Side-chain substitutions in a minibinder against a bacterial FHA domain-containing protein

The target was a bacterial FHA domain-containing protein.

Target sequence: MSLTRCPNGHMFSTRKHGNLCPYCSISVEPAAAKGGDRKAAQQPETDDKTMPYLGETKGIHPVTGWLVCIEGPQLGQDYRIMAEKNFIGRSEEMHIRIIGDNTVSRRNHAVIVYDPKKRNFYLLPGDASGLAYHNNEAVYSPVELTSYDVIQLGHSKFIFIPLCGAHFEWEDSSG

Starting binder sequence: GYKEVEDLIEEFLDLAEKYPNFRILIEAIIEQLMALIAAYVYQEKKKGKKLSKKKYNEFLENKYKEFKEIFEKLKKLAEKQ

A model of the two together, with the target as the first chain:
Amino acid sequence: MSLTRCPNGHMFSTRKHGNLCPYCSISVEPAAAKGGDRKAAQQPETDDKTMPYLGETKGIHPVTGWLVCIEGPQLGQDYRIMAEKNFIGRSEEMHIRIIGDNTVSRRNHAVIVYDPKKRNFYLLPGDASGLAYHNNEAVYSPVELTSYDVIQLGHSKFIFIPLCGAHFEWEDSSG
Amino acid sequence: GYKEVEDLIEEFLDLAEKYPNFRILIEAIIEQLMALIAAYVYQEKKKGKKLSKKKYNEFLENKYKEFKEIFEKLKKLAEKQ
């Protein structure tokens, strides 16, 4: 796979751009300098080379899905959704912190839940005075989320992207 | 198979370069695709079976079709902006 990230986090094709990030012009150090690329030109028959994740991280936090801001002051920002309850608000204590939109409540404007037993996601109303909207409908009780649903809190809109579900789930006890 | 999925990822990256407001969303979609592929391999390995080339290619073809449809919808949306 000819995919990499620059130090500023931009994802780009090394096949198209070599080791030079097209967004910030920073050169990425080539990992292939170790000379371990004997199989680069060949497609293996029983291949264990599938990458478990795209980047290097310190430890593994099991992300279950994402919100991506598609309208509002944080346009383009992604937010990780963890298992169980994810409280959304402006406050730094929130699991999903929305910065720059004062129409989003400080605490508990809405809650996103990944239920690991059912392997599905829900959007719940918070206890703040502002409403959350799911595909332009106000949320008064739990609503199941599906891929690319639109969520609105205040003036900010987000698209929902699942990772976990019927076909994939993290397992912590196997290690 | 794998080459088709690689080519689709390149198409997503080209779209992100052309429409910068969609870059973060496109990167998240690519991460989702890569994570689904990694999850498939992980689950097959956990069953104690060697990774079948035929089954792996069928999985990749299914993901290609699904994500190609996503790509086309996103491209139309980006072009309207």

All structures and outcomes described here were computed, so each comparison reflects a prediction rather than a measured affinity.

Step 1. After I29T+A39G+I70A, the binder showed a large gain in predicted affinity over the starting design. On its second helix, I29 had only grazed target Y148 and I161, whereas T29 packed against Y148 and hydrogen-bonded to it. A70, on the third helix, kept contact with that tyrosine, while G39 gave up packing on target F168. Binder Q32 also gained a hydrogen bond to target S147. A better fit around the tyrosine plausibly helped, although no substitution was tested alone. This variant became the working design.

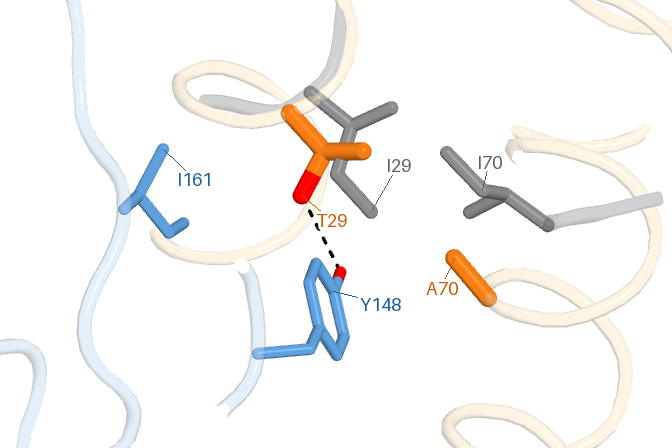
I29T+I70A beside target Y148 and I161, with old side chains in gray, new ones in orange and target residues in blue. Each close-up shows one of several predicted models, with close polar atoms joined by dashes; some don't hold up in repeat predictions, and the text doesn't count them.

Step 2. When T29N+A70E+L74Y was introduced, the modelled complex was far weaker. All three positions had bordered target Y148, but the variant could not be placed reliably, so its contacts were unknown. Larger side chains, one of them charged, may have crowded the tyrosine ring. The working design was retained.

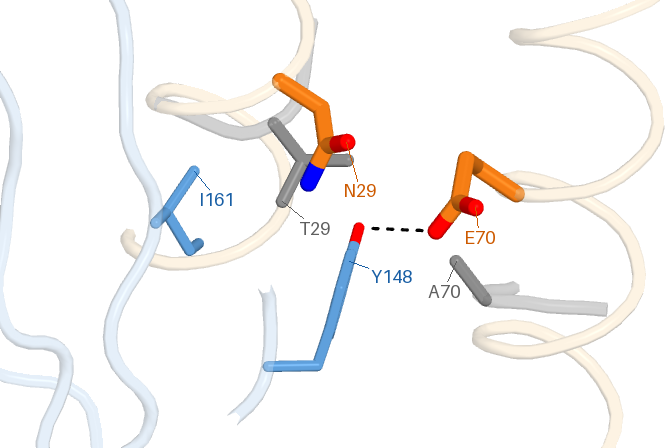
T29N+A70E near target Y148 and I161.

Step 3. With N21H+M34L in place, the working design was roughly matched as a predicted binder. In the binder's loop, histidine rested against target L75 as asparagine had, and leucine at position 34 only brushed target L3, much like methionine. The contacts appeared largely equivalent, and neither substitution was carried forward.

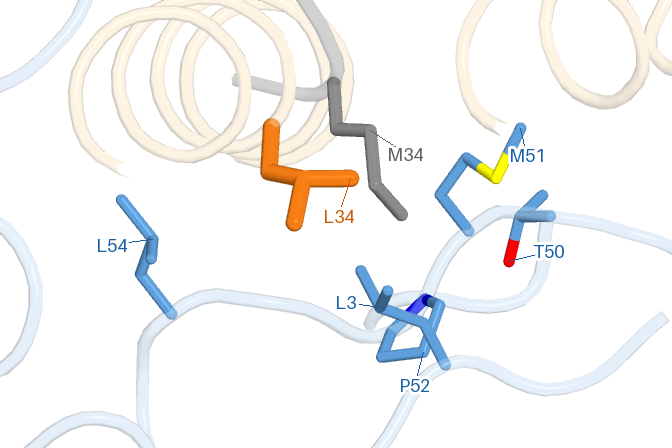
M34L among target L3, T50, M51, P52 and L54.

Step 4. After T29D+L36V+G39I, the binder showed a large loss in predicted affinity, and the variant was discarded. In the working design, T29 had hydrogen-bonded to target Y148 and L36 had lain against target H167. No dependable binding mode emerged for the variant, so partial burial of the aspartate's charge, the shorter reach of valine and the bulk of isoleucine all remained possible causes.

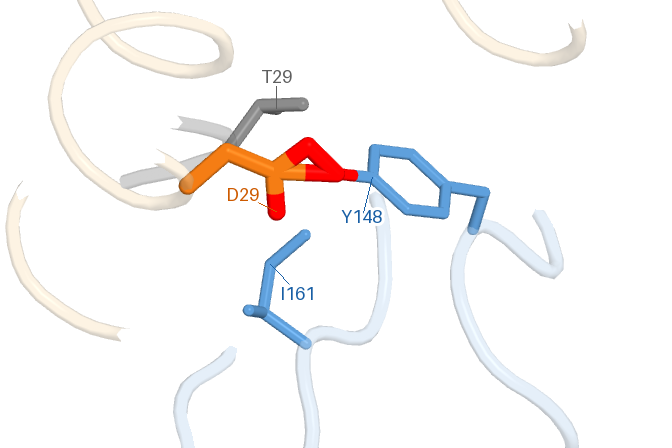
T29D near target Y148 and I161.

Step 5. When L36W+Q43K was introduced into the second helix, the predicted complex was far tighter. Leucine had packed against target H167, whereas tryptophan spanned both H167 and P162 and hydrogen-bonded to the target backbone at L163. Q43 had scarcely reached H167, but K43 bonded to the backbone of target A166, despite the like charge of target R119 nearby. Binder K63 also gained a hydrogen bond to target H167. The broad indole ring and its NH donor seemed well suited to this loop, though the lysine may have contributed. Both substitutions were adopted.

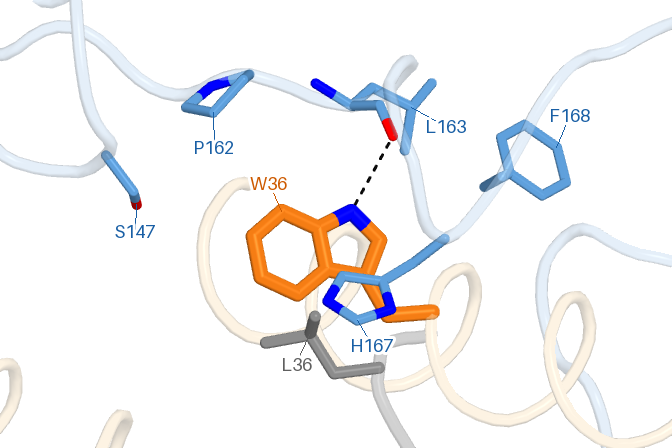
L36W among target S147, P162, L163, H167 and F168.

Step 6. Against Y2E+W36F, the working design remained by far the better predicted binder. E2 had no stable partner where tyrosine had met target K49 and T50. The binder shifted, leaving F36 against target N108, G126 and D127 instead of the loop that tryptophan had held. Phenylalanine cannot donate the indole's hydrogen bond, which suggested that an aromatic ring alone was insufficient, although Y2E could also have been responsible.

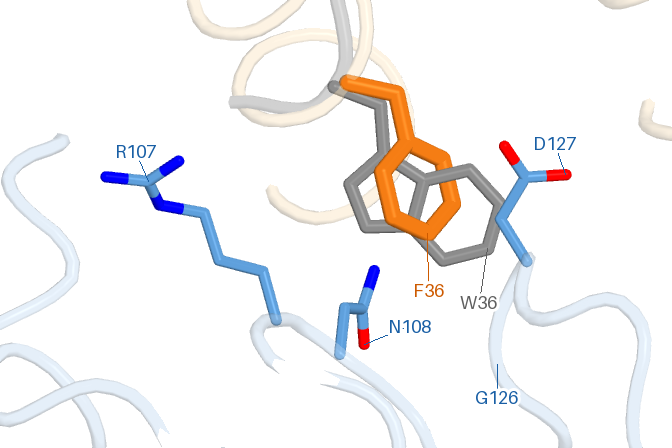
W36F with target R107, N108, G126 and D127, the earlier binder superposed on the variant's pose.

Step 7. After P20G+R23K+K53R, the binder showed near parity in predicted affinity with the working design. Positions 20 and 53 made no lasting contact before or after. K23 kept the arginine's packing against target Y23 but not H10, and binder E27 lost its salt bridge to target R5. These losses were apparently tolerable, or were offset as binder K43 no longer lay close to target R119. The substitutions were not kept.

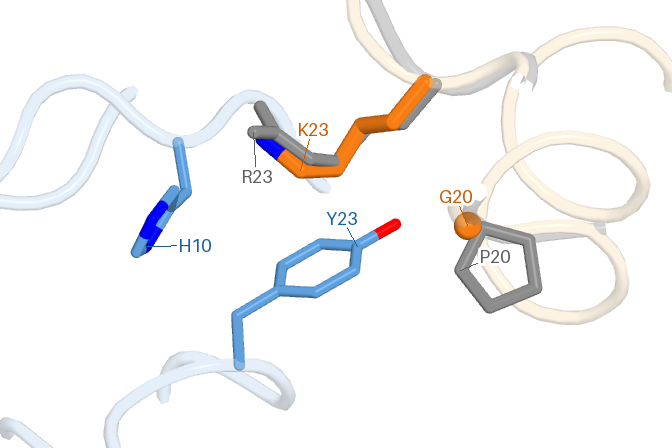
R23K+P20G with target H10 and Y23.

Step 8. When L25I+I37Y+Y42W was introduced, the computed complex was much weaker, and the working design stood. I25 touched the same target residues as leucine had, namely V68, I159 and I161. Position 37 still lacked a steady contact, and W42 only skimmed target M51 and W170. Binder F22 and W36 lost their packing against target I70 and P162, respectively, but these modest changes did not readily explain so large a decline.

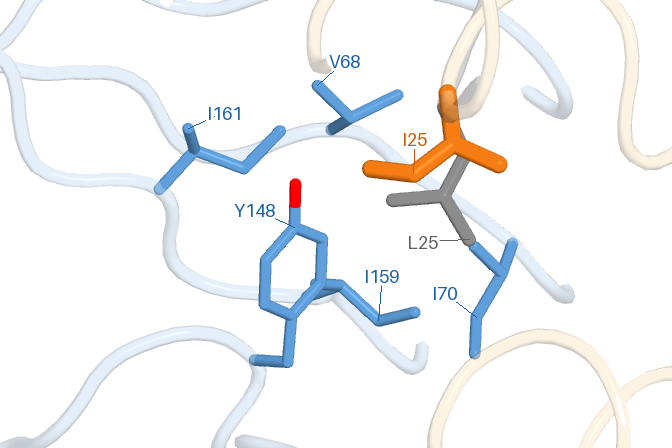
L25I among target V68, I70, Y148, I159 and I161.

Step 9. With E31I+A35M+L74I in place, the working design was outperformed as a predicted binder. I31 gave up the glutamate's salt bridge to target R5 but stayed against target M11. M35 reached target L163 as well as F168, which alanine had already touched, and I74 packed against target Y148 as leucine had. Added nonpolar contact probably outweighed the lost charge pair. All three substitutions entered the working design.

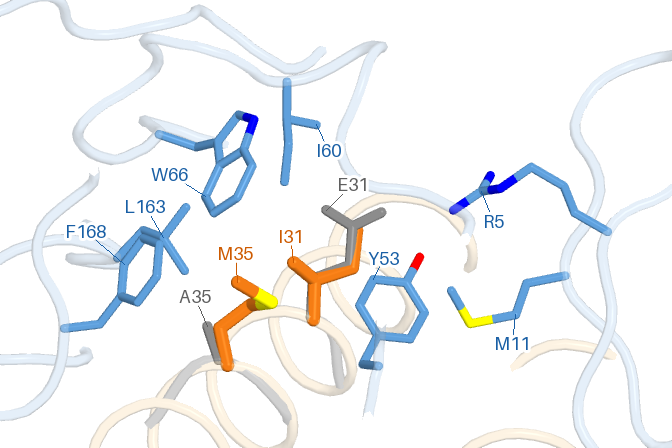
E31I+A35M with target R5, M11, W66, L163 and F168.

Step 10. After F59Y+E61D on the third helix, predicted affinity was about level with that of the working design. Y59 hydrogen-bonded to target H167 where phenylalanine had packed, but binder K63 lost its own bond to that histidine, so one interaction may simply have replaced another. Position 61 had no regular partner in either form. The working design was unchanged.

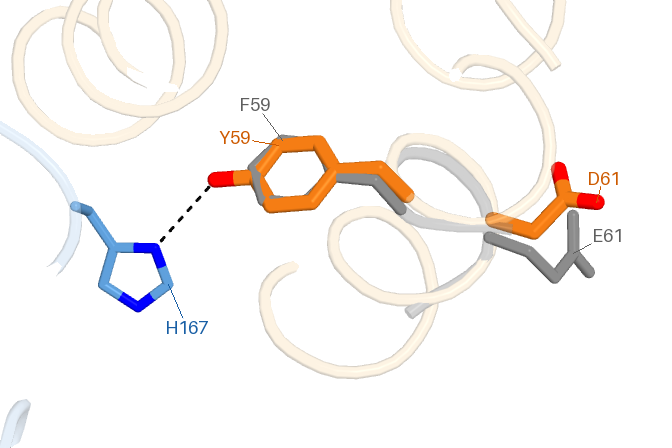
F59Y+E61D with target H167.

Step 11. When Y2E+W36D+K43L was introduced, the complex was predicted to be far weaker. The variant had no trustworthy placement on the target and was set aside. Y2 had been marginal to the interface, whereas W36 and K43 had bonded to the target backbone at L163 and A166. Removing both donors, together with the indole's packing surface, was a likely cause.

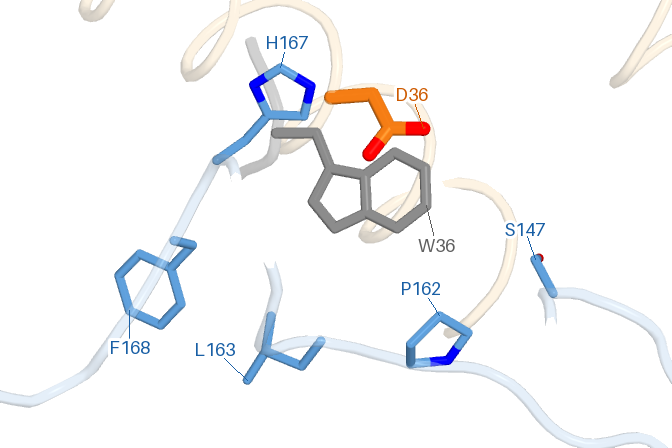
W36D among target S147, P162, L163, H167 and F168.

Step 12. Against T29I+M34E+A70I, the working design remained the better predicted binder. Restoring the two original isoleucines removed the threonine's hydrogen bond to target Y148, and binder I74 lost its packing there, although binder Q32 gained a bond to the tyrosine. E34 met target A41 in place of the methionine's partners, L3 and Y53. Either the poorer fit around the tyrosine or the loss of the methionine's nonpolar contacts could have accounted for the decline.

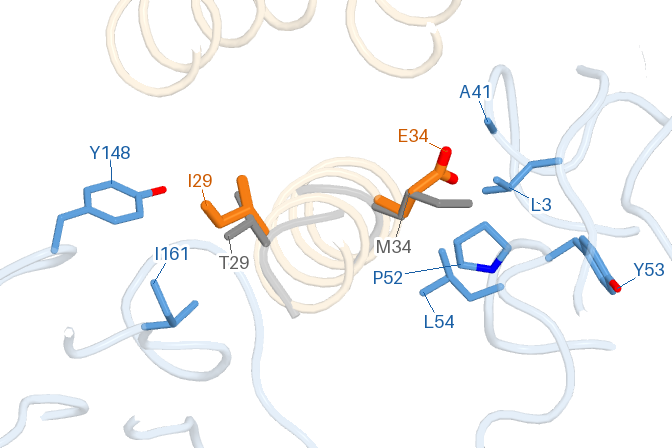
M34E+T29I with target L3, A41, Y53, Y148 and I161.

Step 13. After Y2V+W36N+A70M, predicted affinity fell far below that of the working design, which was retained. V2 made no consistent contact, and M70 still lay against target Y148. N36 packed against and hydrogen-bonded to target H167 but lacked the tryptophan's contacts with target P162 and L163, while binder K43 and K63 lost their hydrogen bonds to the same loop. The small amide seemed unable to stand in for the indole.

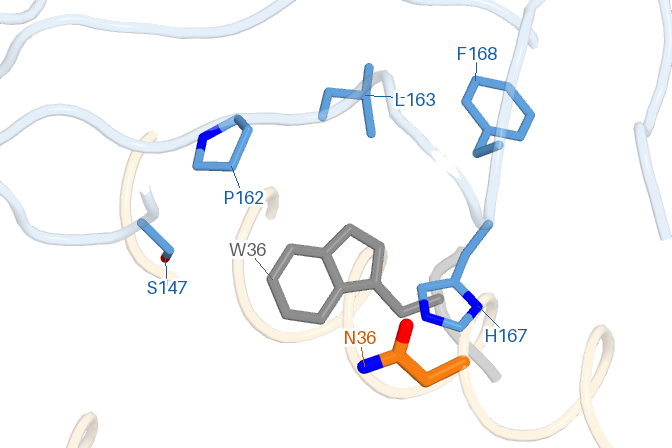
W36N among target S147, P162, L163, H167 and F168.

Step 14. When W36Q+A70I was introduced, the modelled complex was much weaker, and neither substitution was kept. Of the tryptophan's partners, Q36 retained only target H167, to which binder K63 no longer bonded. Binder I70 packed against target Y148 as alanine had, and a salt bridge gained between binder D7 and target R15 did not compensate. The result again pointed to the loss of tryptophan, without excluding a cost from A70I.

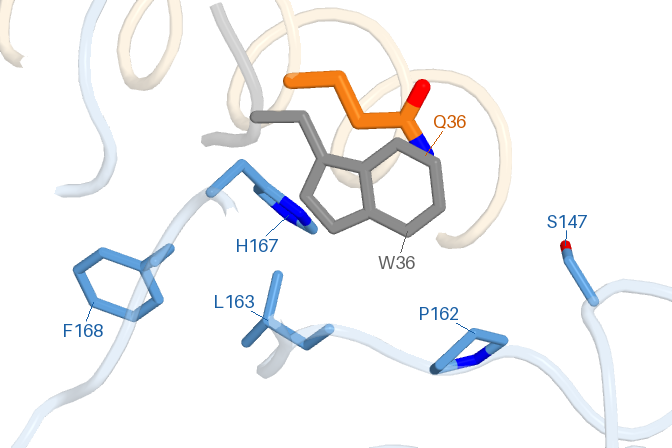
W36Q among target S147, P162, L163, H167 and F168.

Step 15. Against N21S+I24N+L25K, the working design was expected to be much the better binder and was retained. Its N21 and I24 had rested on target L75 and D78, and its L25 on the nonpolar patch of target V68, I159 and I161. The variant's position was too uncertain to assign contacts, but burying a charged lysine on that patch would probably have been costly.

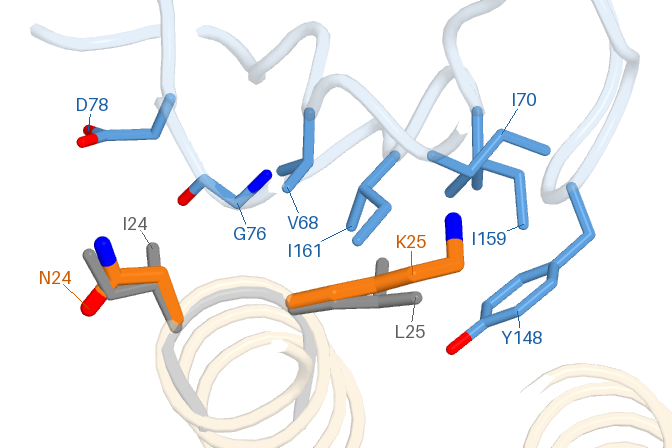
L25K+I24N with target V68, D78, I159 and I161, the variant superposed on the earlier design's pose.

The best design overall was that of step 9, which carried I29T+E31I+A35M+L36W+A39G+Q43K+I70A+L74I. It was predicted to bind far better than the starting design, and its interface was modelled with confidence.

Final binder sequence: GYKEVEDLIEEFLDLAEKYPNFRILIEATIIQLMMWIAGYVYKEKKKGKKLSKKKYNEFLENKYKEFKEAFEKIKKLAEKQ

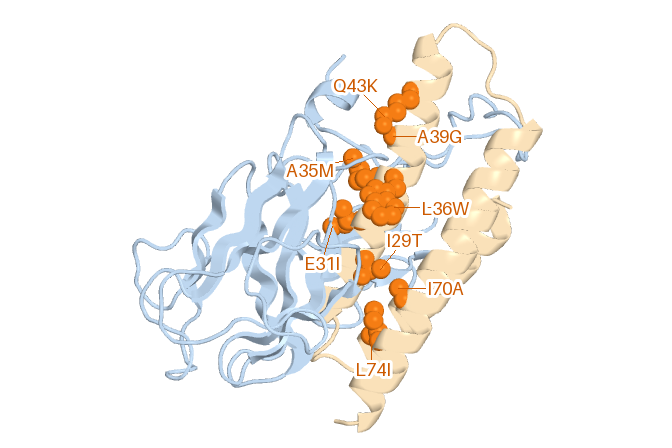
The whole final complex, with the target in pale blue, the binder in pale orange and side chains that differ from the start as orange spheres.

The predictions favored a second helix that combined nonpolar packing with a few well-placed hydrogen bonds, although individual roles were inferred from grouped substitutions. The most consistent preference was for tryptophan at binder position 36, against target P162, L163 and H167, with binder M35 and K43 engaging the same loop. Around target Y148, the favored arrangement was a small hydroxyl-bearing threonine at 29, alanine at 70 and an aliphatic residue at 74. Leucine at 25 covered target V68, I159 and I161, and nonpolar side chains at 31 and 34 met target M11, L3 and Y53. Binder Q32 supplied hydrogen bonds, while on the first helix L13 provided packing and E10, D14 and E17 paired with target R15 and K16, but none of these was varied.

The predictions disfavored variants that replaced W36, even with another aromatic residue, placed a charge at 25, 29 or 34, or enlarged position 70. They also disfavored isoleucine at 25 combined with bulkier aromatics at 37 and 42.